User: The target is the ferric siderophore reductase C-terminal domain-containing protein from Enterobacterales.

Target sequence: MAWLSKWSQWFFAGTLLTWGEQLLVDQRAYPLWQWVGSFSLNHQGFPDPISVSHLSLAAQSEAEQYEAIQQLVSGFIAPVCSTLAGIAGHPLALFWSNAAVRLHQSMRRVEQKQVPTHLLHHLFATTHLLNGERNRLYQPFITLDQADKPAIIQRRHCCMRFHLDKELCASCPLDCCPTSKR

Starting minibinder: MREKLKKTLKEVKKTSKNEKELPPKGFIALLRKAQESRKNGEENKSFIETFKEIFELFKEWRAE

Predicted starting complex, target first:
Amino acid sequence: MAWLSKWSQWFFAGTLLTWGEQLLVDQRAYPLWQWVGSFSLNHQGFPDPISVSHLSLAAQSEAEQYEAIQQLVSGFIAPVCSTLAGIAGHPLALFWSNAAVRLHQSMRRVEQKQVPTHLLHHLFATTHLLNGERNRLYQPFITLDQADKPAIIQRRHCCMRFHLDKELCASCPLDCCPTSKR
Amino acid sequence: MREKLKKTLKEVKKTSKNEKELPPKGFIALLRKAQESRKNGEENKSFIETFKEIFELFKEWRAE
Repeated sequence: MAWLSKWSQWFFAGTLLTWGEQLLVDQRAYPLWQWVGSFSLNHQGFPDPISVSHLSLAAQSEAEQYEAIQQLVSGFIAPVCSTLAGIAGHPLALFWSNAAVRLHQSMRRVEQKQVPTHLLHHLFATTHLLNGERNRLYQPFITLDQADKPAIIQRRHCCMRFHLDKELCASCPLDCCPTSKR
Repeated sequence: MREKLKKTLKEVKKTSKNEKELPPKGFIALLRKAQESRKNGEENKSFIETFKEIFELFKEWRAE
């Protein structure tokens, strides 16, 4: 039930977390939408260290990087999320949220290296992809203001609480919950 | 590759005690088989094409 959601968190950590960094910092796009390599699964079935380094493309211009991002979303993230949601019987938005968290973490790593991140910021701020499809990565986080306290940045997926029971809340990416990060 | 995956799913179904175990067990078994074929160079399909085929086999199995 929640197992495939956890599986996707590990999978997207291995594929998306470094992908944005490699694209913007190293100027190399790993074409995951055409990926023919393999990766290992541990004895429990979770992804072991994923290596996709045997096939990558130079992406030196902003146009090339922007096109790579579009292909990643429509050609890799979308079909992975749709497949997992269909197998698991979980809401599609849950898997998209798991992907968004890892790609956002990748953007934060790029920011820490003081490399421009405007292409990923644009991705999270755009309602539709170039191909006209809705961008399911649009605004993956919300800011909750609190009186006399620092604002809380929370995943938009937390809106799924009113659609699903307590079990889905337990299957939310715990990395985003303030208490779970401790 | 498809016939290997169908056989694998049938075997997992035979060893599963209830259908609630099958989605994770079936998915993992199919993915292991597919990754072994890709690791050995026996399959040129992209990961996404393989992933979609796993889903289609799962849908076919559920419809039976």

Advisor: All structures and outcomes here are computed predictions, with no experimental confirmation.

User: What do Arg38→Ile and Phe51→Leu do to the binder?

Advisor: They make a better predicted binder, which becomes the parent sequence. In helix 2, position 38 gives up hydrogen bonds to the target backbone at Val36 and Gly37. In helix 3, the smaller Leu51 keeps target Val80 and Thr83 but leaves Trp7 and Leu84. Binder Ile28 and Leu31 gain contacts with target Trp7 and Phe39, respectively, which may compensate. Neither substitution can be credited alone.

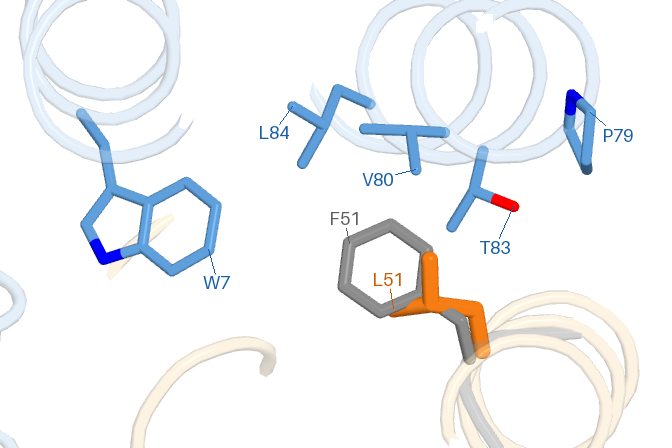
Phe51→Leu, old side chain gray and new orange, with target Trp7, Val80, Thr83 and Leu84 in blue. Dashes in these pictures mark polar contacts in a single prediction; a bond that most other predictions lack is treated as absent in the text.

User: How about Ile28→His with Arg62→Ile?

Advisor: The modelled interaction gets much weaker. His28, in helix 2, hydrogen-bonds to the backbone of target Gly45 but loses isoleucine's hydrophobic contact with Trp3 and Trp7. In helix 3, Ile62 cannot replace arginine's hydrogen bonds to the target backbone at Gly86 and Ile87. Either loss could matter.

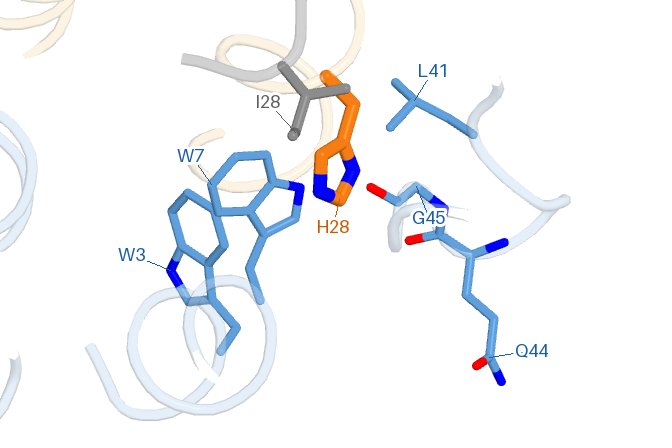
Ile28→His beside target Trp3, Trp7 and Gly45.

User: And Arg32→Trp with Ser46→Ala?

Advisor: This mutant is a poorer predicted binder. Trp32, in helix 2, still rests against target Leu41, but arginine's hydrogen bonds to the Leu41 and Asn42 backbone disappear, a plausible cost. Binder loop position 46 only grazes the target with either side chain, though its share cannot be separated.

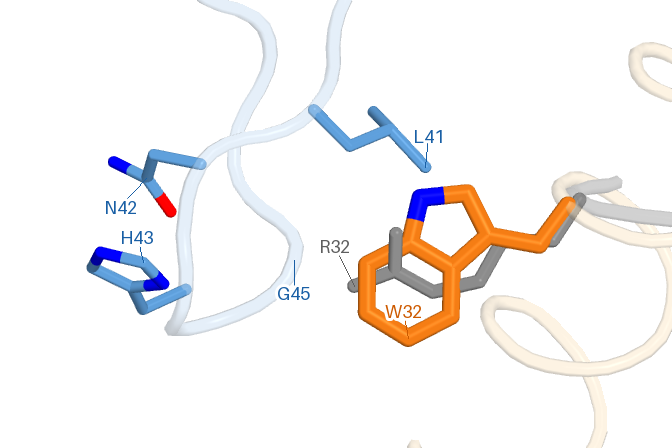
Arg32→Trp beside target Leu41, Asn42 and His43.

User: What does Ser46→Trp do alone?

Advisor: It gives a far poorer predicted binder, with no reliable placement on the target. Serine lightly brushes target Gln34, Trp35 and Val36, so there may be too little room for an indole ring.

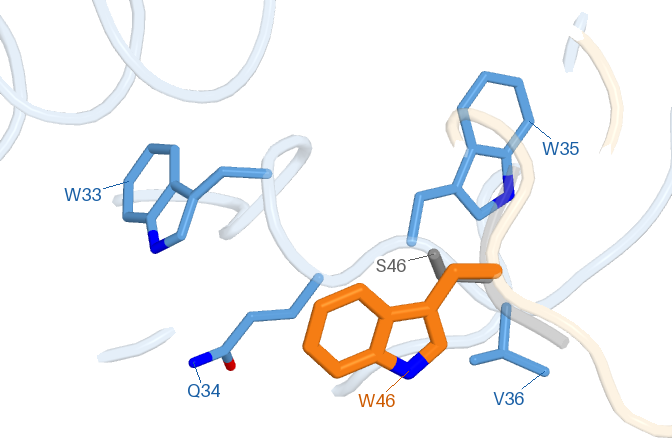
Ser46→Trp with target Gln34, Trp35 and Val36.

User: What about Ile48→Tyr?

Advisor: The modelled interaction weakens greatly, and the binder's position becomes uncertain. Ile48, in helix 3, lies against target Phe76 and Pro79, a hydrophobic patch that may not accommodate a long aromatic side chain with a polar tip.

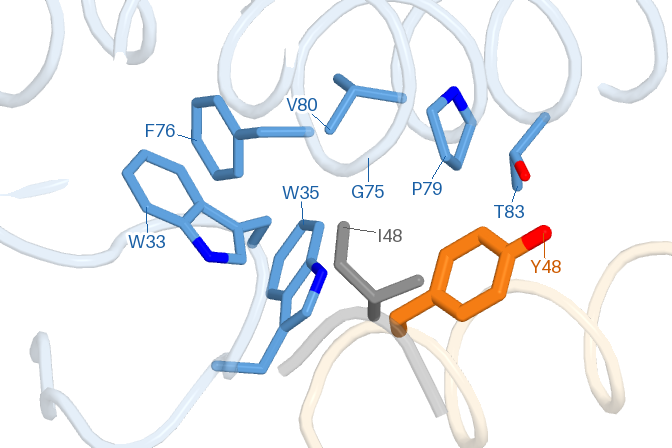
Ile48→Tyr with target Phe76 and Pro79.

User: How does Phe58→Leu fare?

Advisor: Predicted binding is essentially unchanged, so the parent sequence keeps Phe58. Both side chains reach target Ile87 from helix 3, suggesting that this hydrophobic contact needs no aromatic ring.

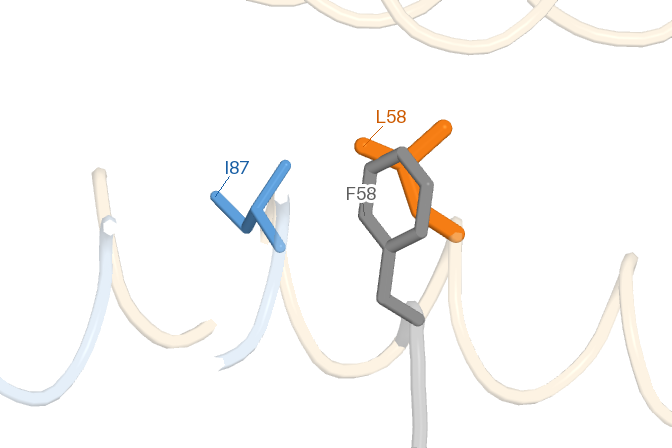
Phe58→Leu beside target Ile87.

User: What happens with Ser46→Leu and Leu51→His?

Advisor: The result is a much poorer predicted binder, lacking a dependable bound arrangement. Leucine may crowd the target loop around Trp35, while histidine would bring polar atoms to where Leu51 meets target Val80 and Thr83. Either or both could be responsible.

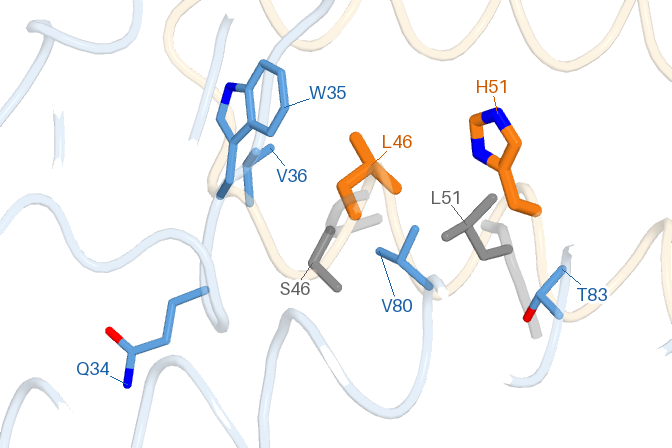
Ser46→Leu and Leu51→His overlaid on the parent's pose, with target Gln34, Trp35, Val36, Val80 and Thr83.

User: What does Ile48→Asn do?

Advisor: It makes the modelled interaction far weaker. Asn48 keeps target Pro79 and hydrogen-bonds to the Gly75 backbone, but both it and binder Phe47 lose target Phe76. A polar amide seems a poor exchange for hydrophobic cover here.

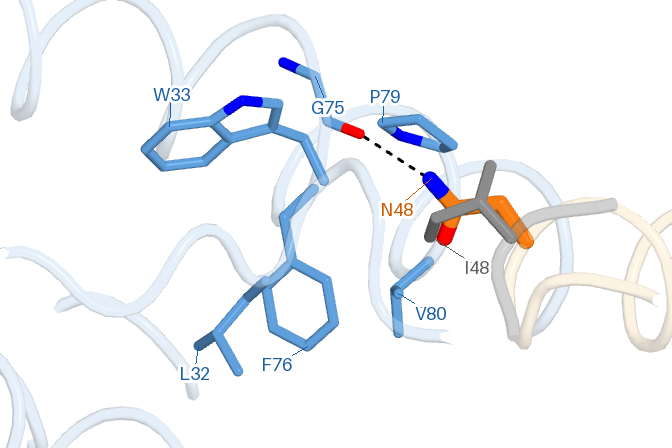
Ile48→Asn beside target Gly75, Phe76 and Pro79.

User: And Gln35→Ser with Lys45→Ser?

Advisor: The modelled interaction gets weaker. In helix 2, position 35 trades contact with target Ser38 for contact with Phe39 and a hydrogen bond to its backbone. Binder loop position 45 still only skims target Val36. Binder Ile28 and Phe47 lose target Trp7 and Phe76, respectively, but the contacts offer no clear cause.

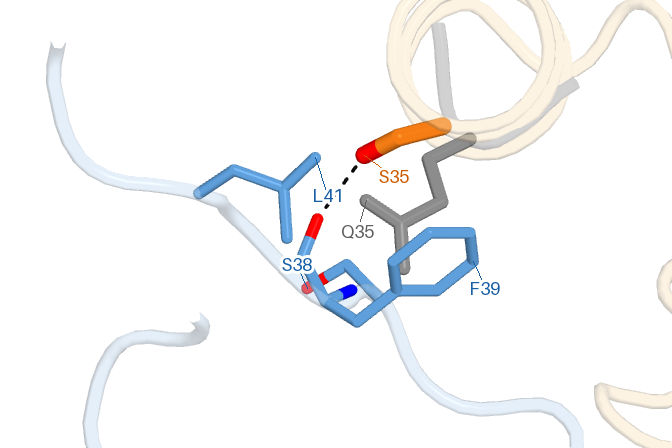
Gln35→Ser beside target Ser38, Phe39 and Leu41.

User: How about Lys45→Asn with Ser46→Trp?

Advisor: This mutant is a far poorer predicted binder and cannot be placed with confidence. Both original loop residues lie lightly against target Val36. Trp46 alone has a similar effect, so its bulk may be explanation enough.

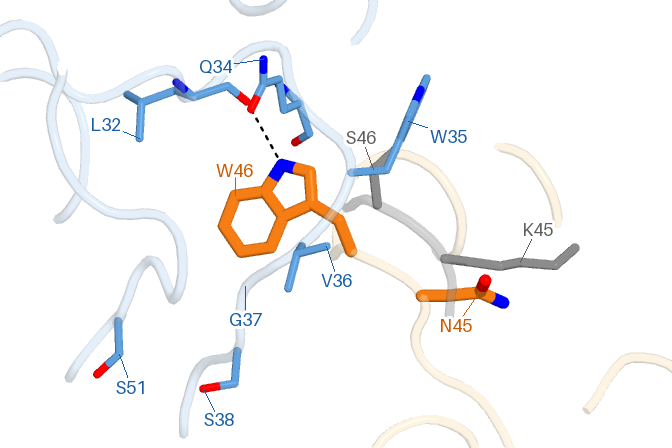
Lys45→Asn and Ser46→Trp with target Gln34, Trp35 and Val36.

User: What comes of Pro23→Leu and Leu31→Ala?

Advisor: Together these helix 2 substitutions weaken the modelled interaction. Leu23 keeps target Ile87 but leaves Met1. Ala31 retains target Phe39 while losing Trp7 and Leu41, so its short side chain probably leaves hydrophobic surface uncovered.

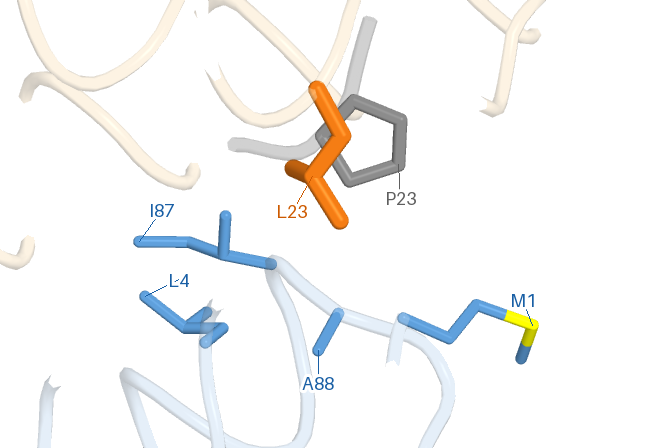
Pro23→Leu beside target Met1 and Ile87.

User: And Pro23→Ile?

Advisor: It is a better predicted binder and becomes the parent sequence. Proline rests on target Met1 and Ile87, whereas isoleucine only grazes Ile87 and Ala88. Binder Phe27 gains target Trp3, but it also does so in poorer mutants, and other contacts are lost. The contacts do not explain this gain.

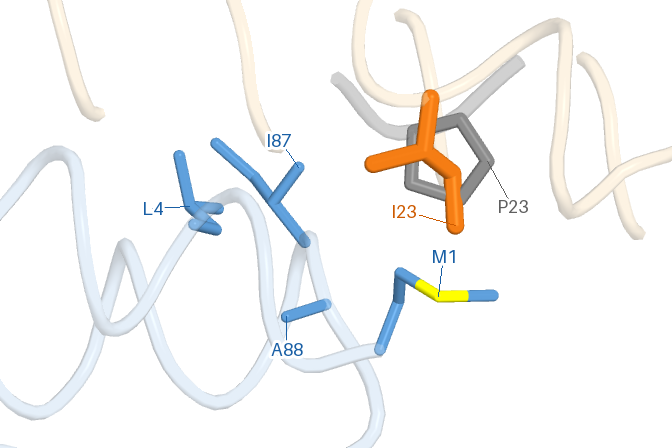
Pro23→Ile beside target Met1, Ile87 and Ala88.

User: How does Phe47→Met fare?

Advisor: The modelled interaction gets weaker. From helix 3, methionine still meets target Phe11, Trp35 and Phe39, and the backbone hydrogen bond with Trp35 survives. A rigid ring may fit this aromatic cluster better than a flexible chain does.

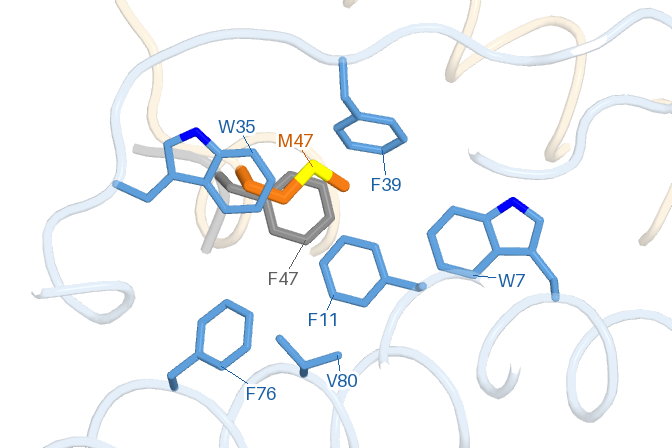
Phe47→Met with target Phe11, Trp35 and Phe39.

User: What about Pro24→Lys with Ile48→Val?

Advisor: The modelled interaction gets stronger, and both enter the parent sequence. Lys24, in helix 2, keeps target Trp3, Val48 keeps target Phe76 and Pro79, and binder Ser46 settles against target Gln34. The smaller valine may let the loop approach, or replacing proline may ease the helix, but neither effect is isolated.

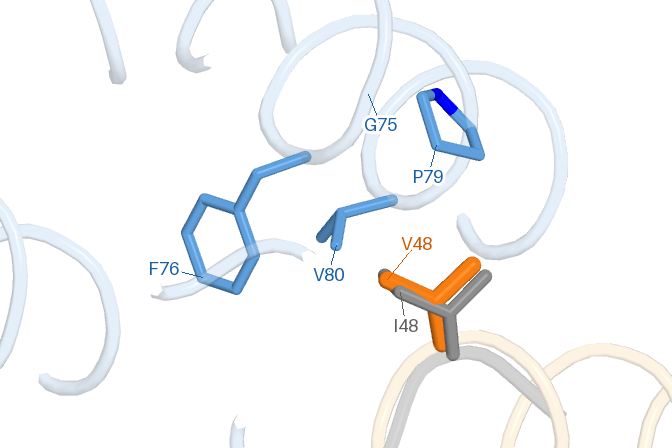
Ile48→Val beside target Phe76 and Pro79.

User: What do Val48→Ile and Phe58→Gln do?

Advisor: They give a poorer predicted binder. Position 48 still meets target Phe76 and Pro79. Gln58 hardly reaches target Ile87, which phenylalanine covers, and binder Arg62 loses its hydrogen bond to target Gly86. Polarity at 58 is a plausible cost, though the return to Ile48 may contribute.

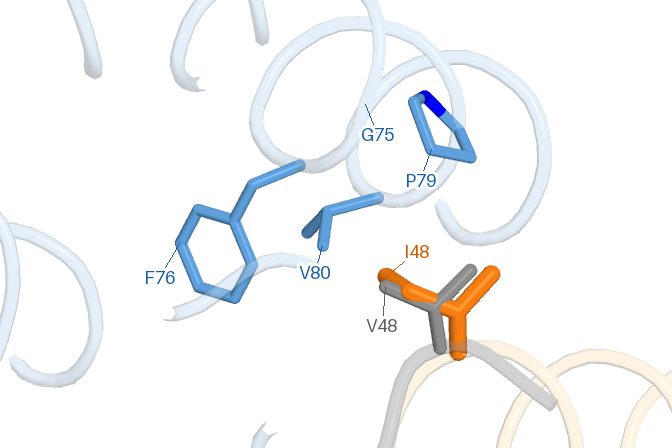
Val48→Ile beside target Phe76 and Pro79.

User: And Gln35→Leu with Arg62→Val?

Advisor: This mutant's modelled interaction is weaker. Leu35 touches target Phe39 and Leu41 but forfeits glutamine's hydrogen bonds to the Gly37 and Phe39 backbone. Val62 loses arginine's bonds to target Gly86 and Ile87. Hydrophobic contact apparently cannot make up for these combined losses.

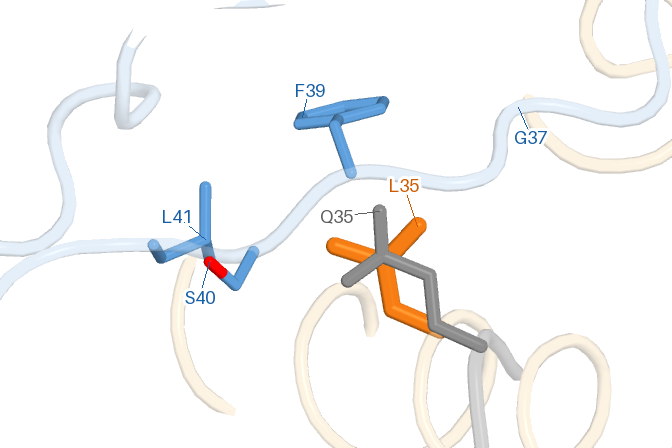
Gln35→Leu beside target Gly37, Phe39 and Leu41.

User: Which design is best overall?

Advisor: The one carrying Pro23→Ile, Pro24→Lys, Arg38→Ile, Ile48→Val and Phe51→Leu. It is a far better predicted binder than the start, with a confidently modelled interface.

Final sequence: MREKLKKTLKEVKKTSKNEKELIKKGFIALLRKAQESIKNGEENKSFVETLKEIFELFKEWRAE

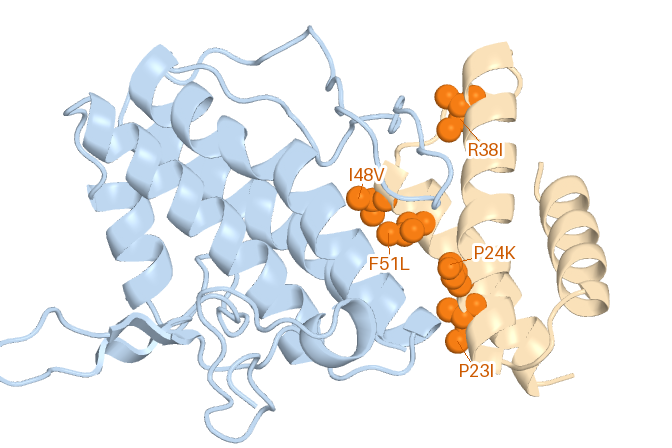
The final complex, target pale blue and binder pale orange, with side chains that differ from the start as orange spheres.

User: What does this target want from a binder?

Advisor: The predictions favor a hydrophobic face edged with hydrogen bonds to the target backbone. On binder helix 2, Phe27, Ile28 and Leu31 cover the surface around target Trp3, Trp7 and Leu41. On helix 3, they favor aromatic Phe47 against target Phe11, Trp35 and Phe39, a compact aliphatic residue at 48, and hydrophobic side chains at 51 and 58, with the untested Phe55 between them. Binder Arg32, Gln35 and Arg62 supply hydrogen bonds that seem worth keeping, although each is changed only alongside another residue.

The predictions disfavor bulk at binder position 46, methionine at 47, and tyrosine or asparagine at 48. Paired substitutions also caution, less firmly, against polar residues at 28, 51 or 58 and against shortening Leu31.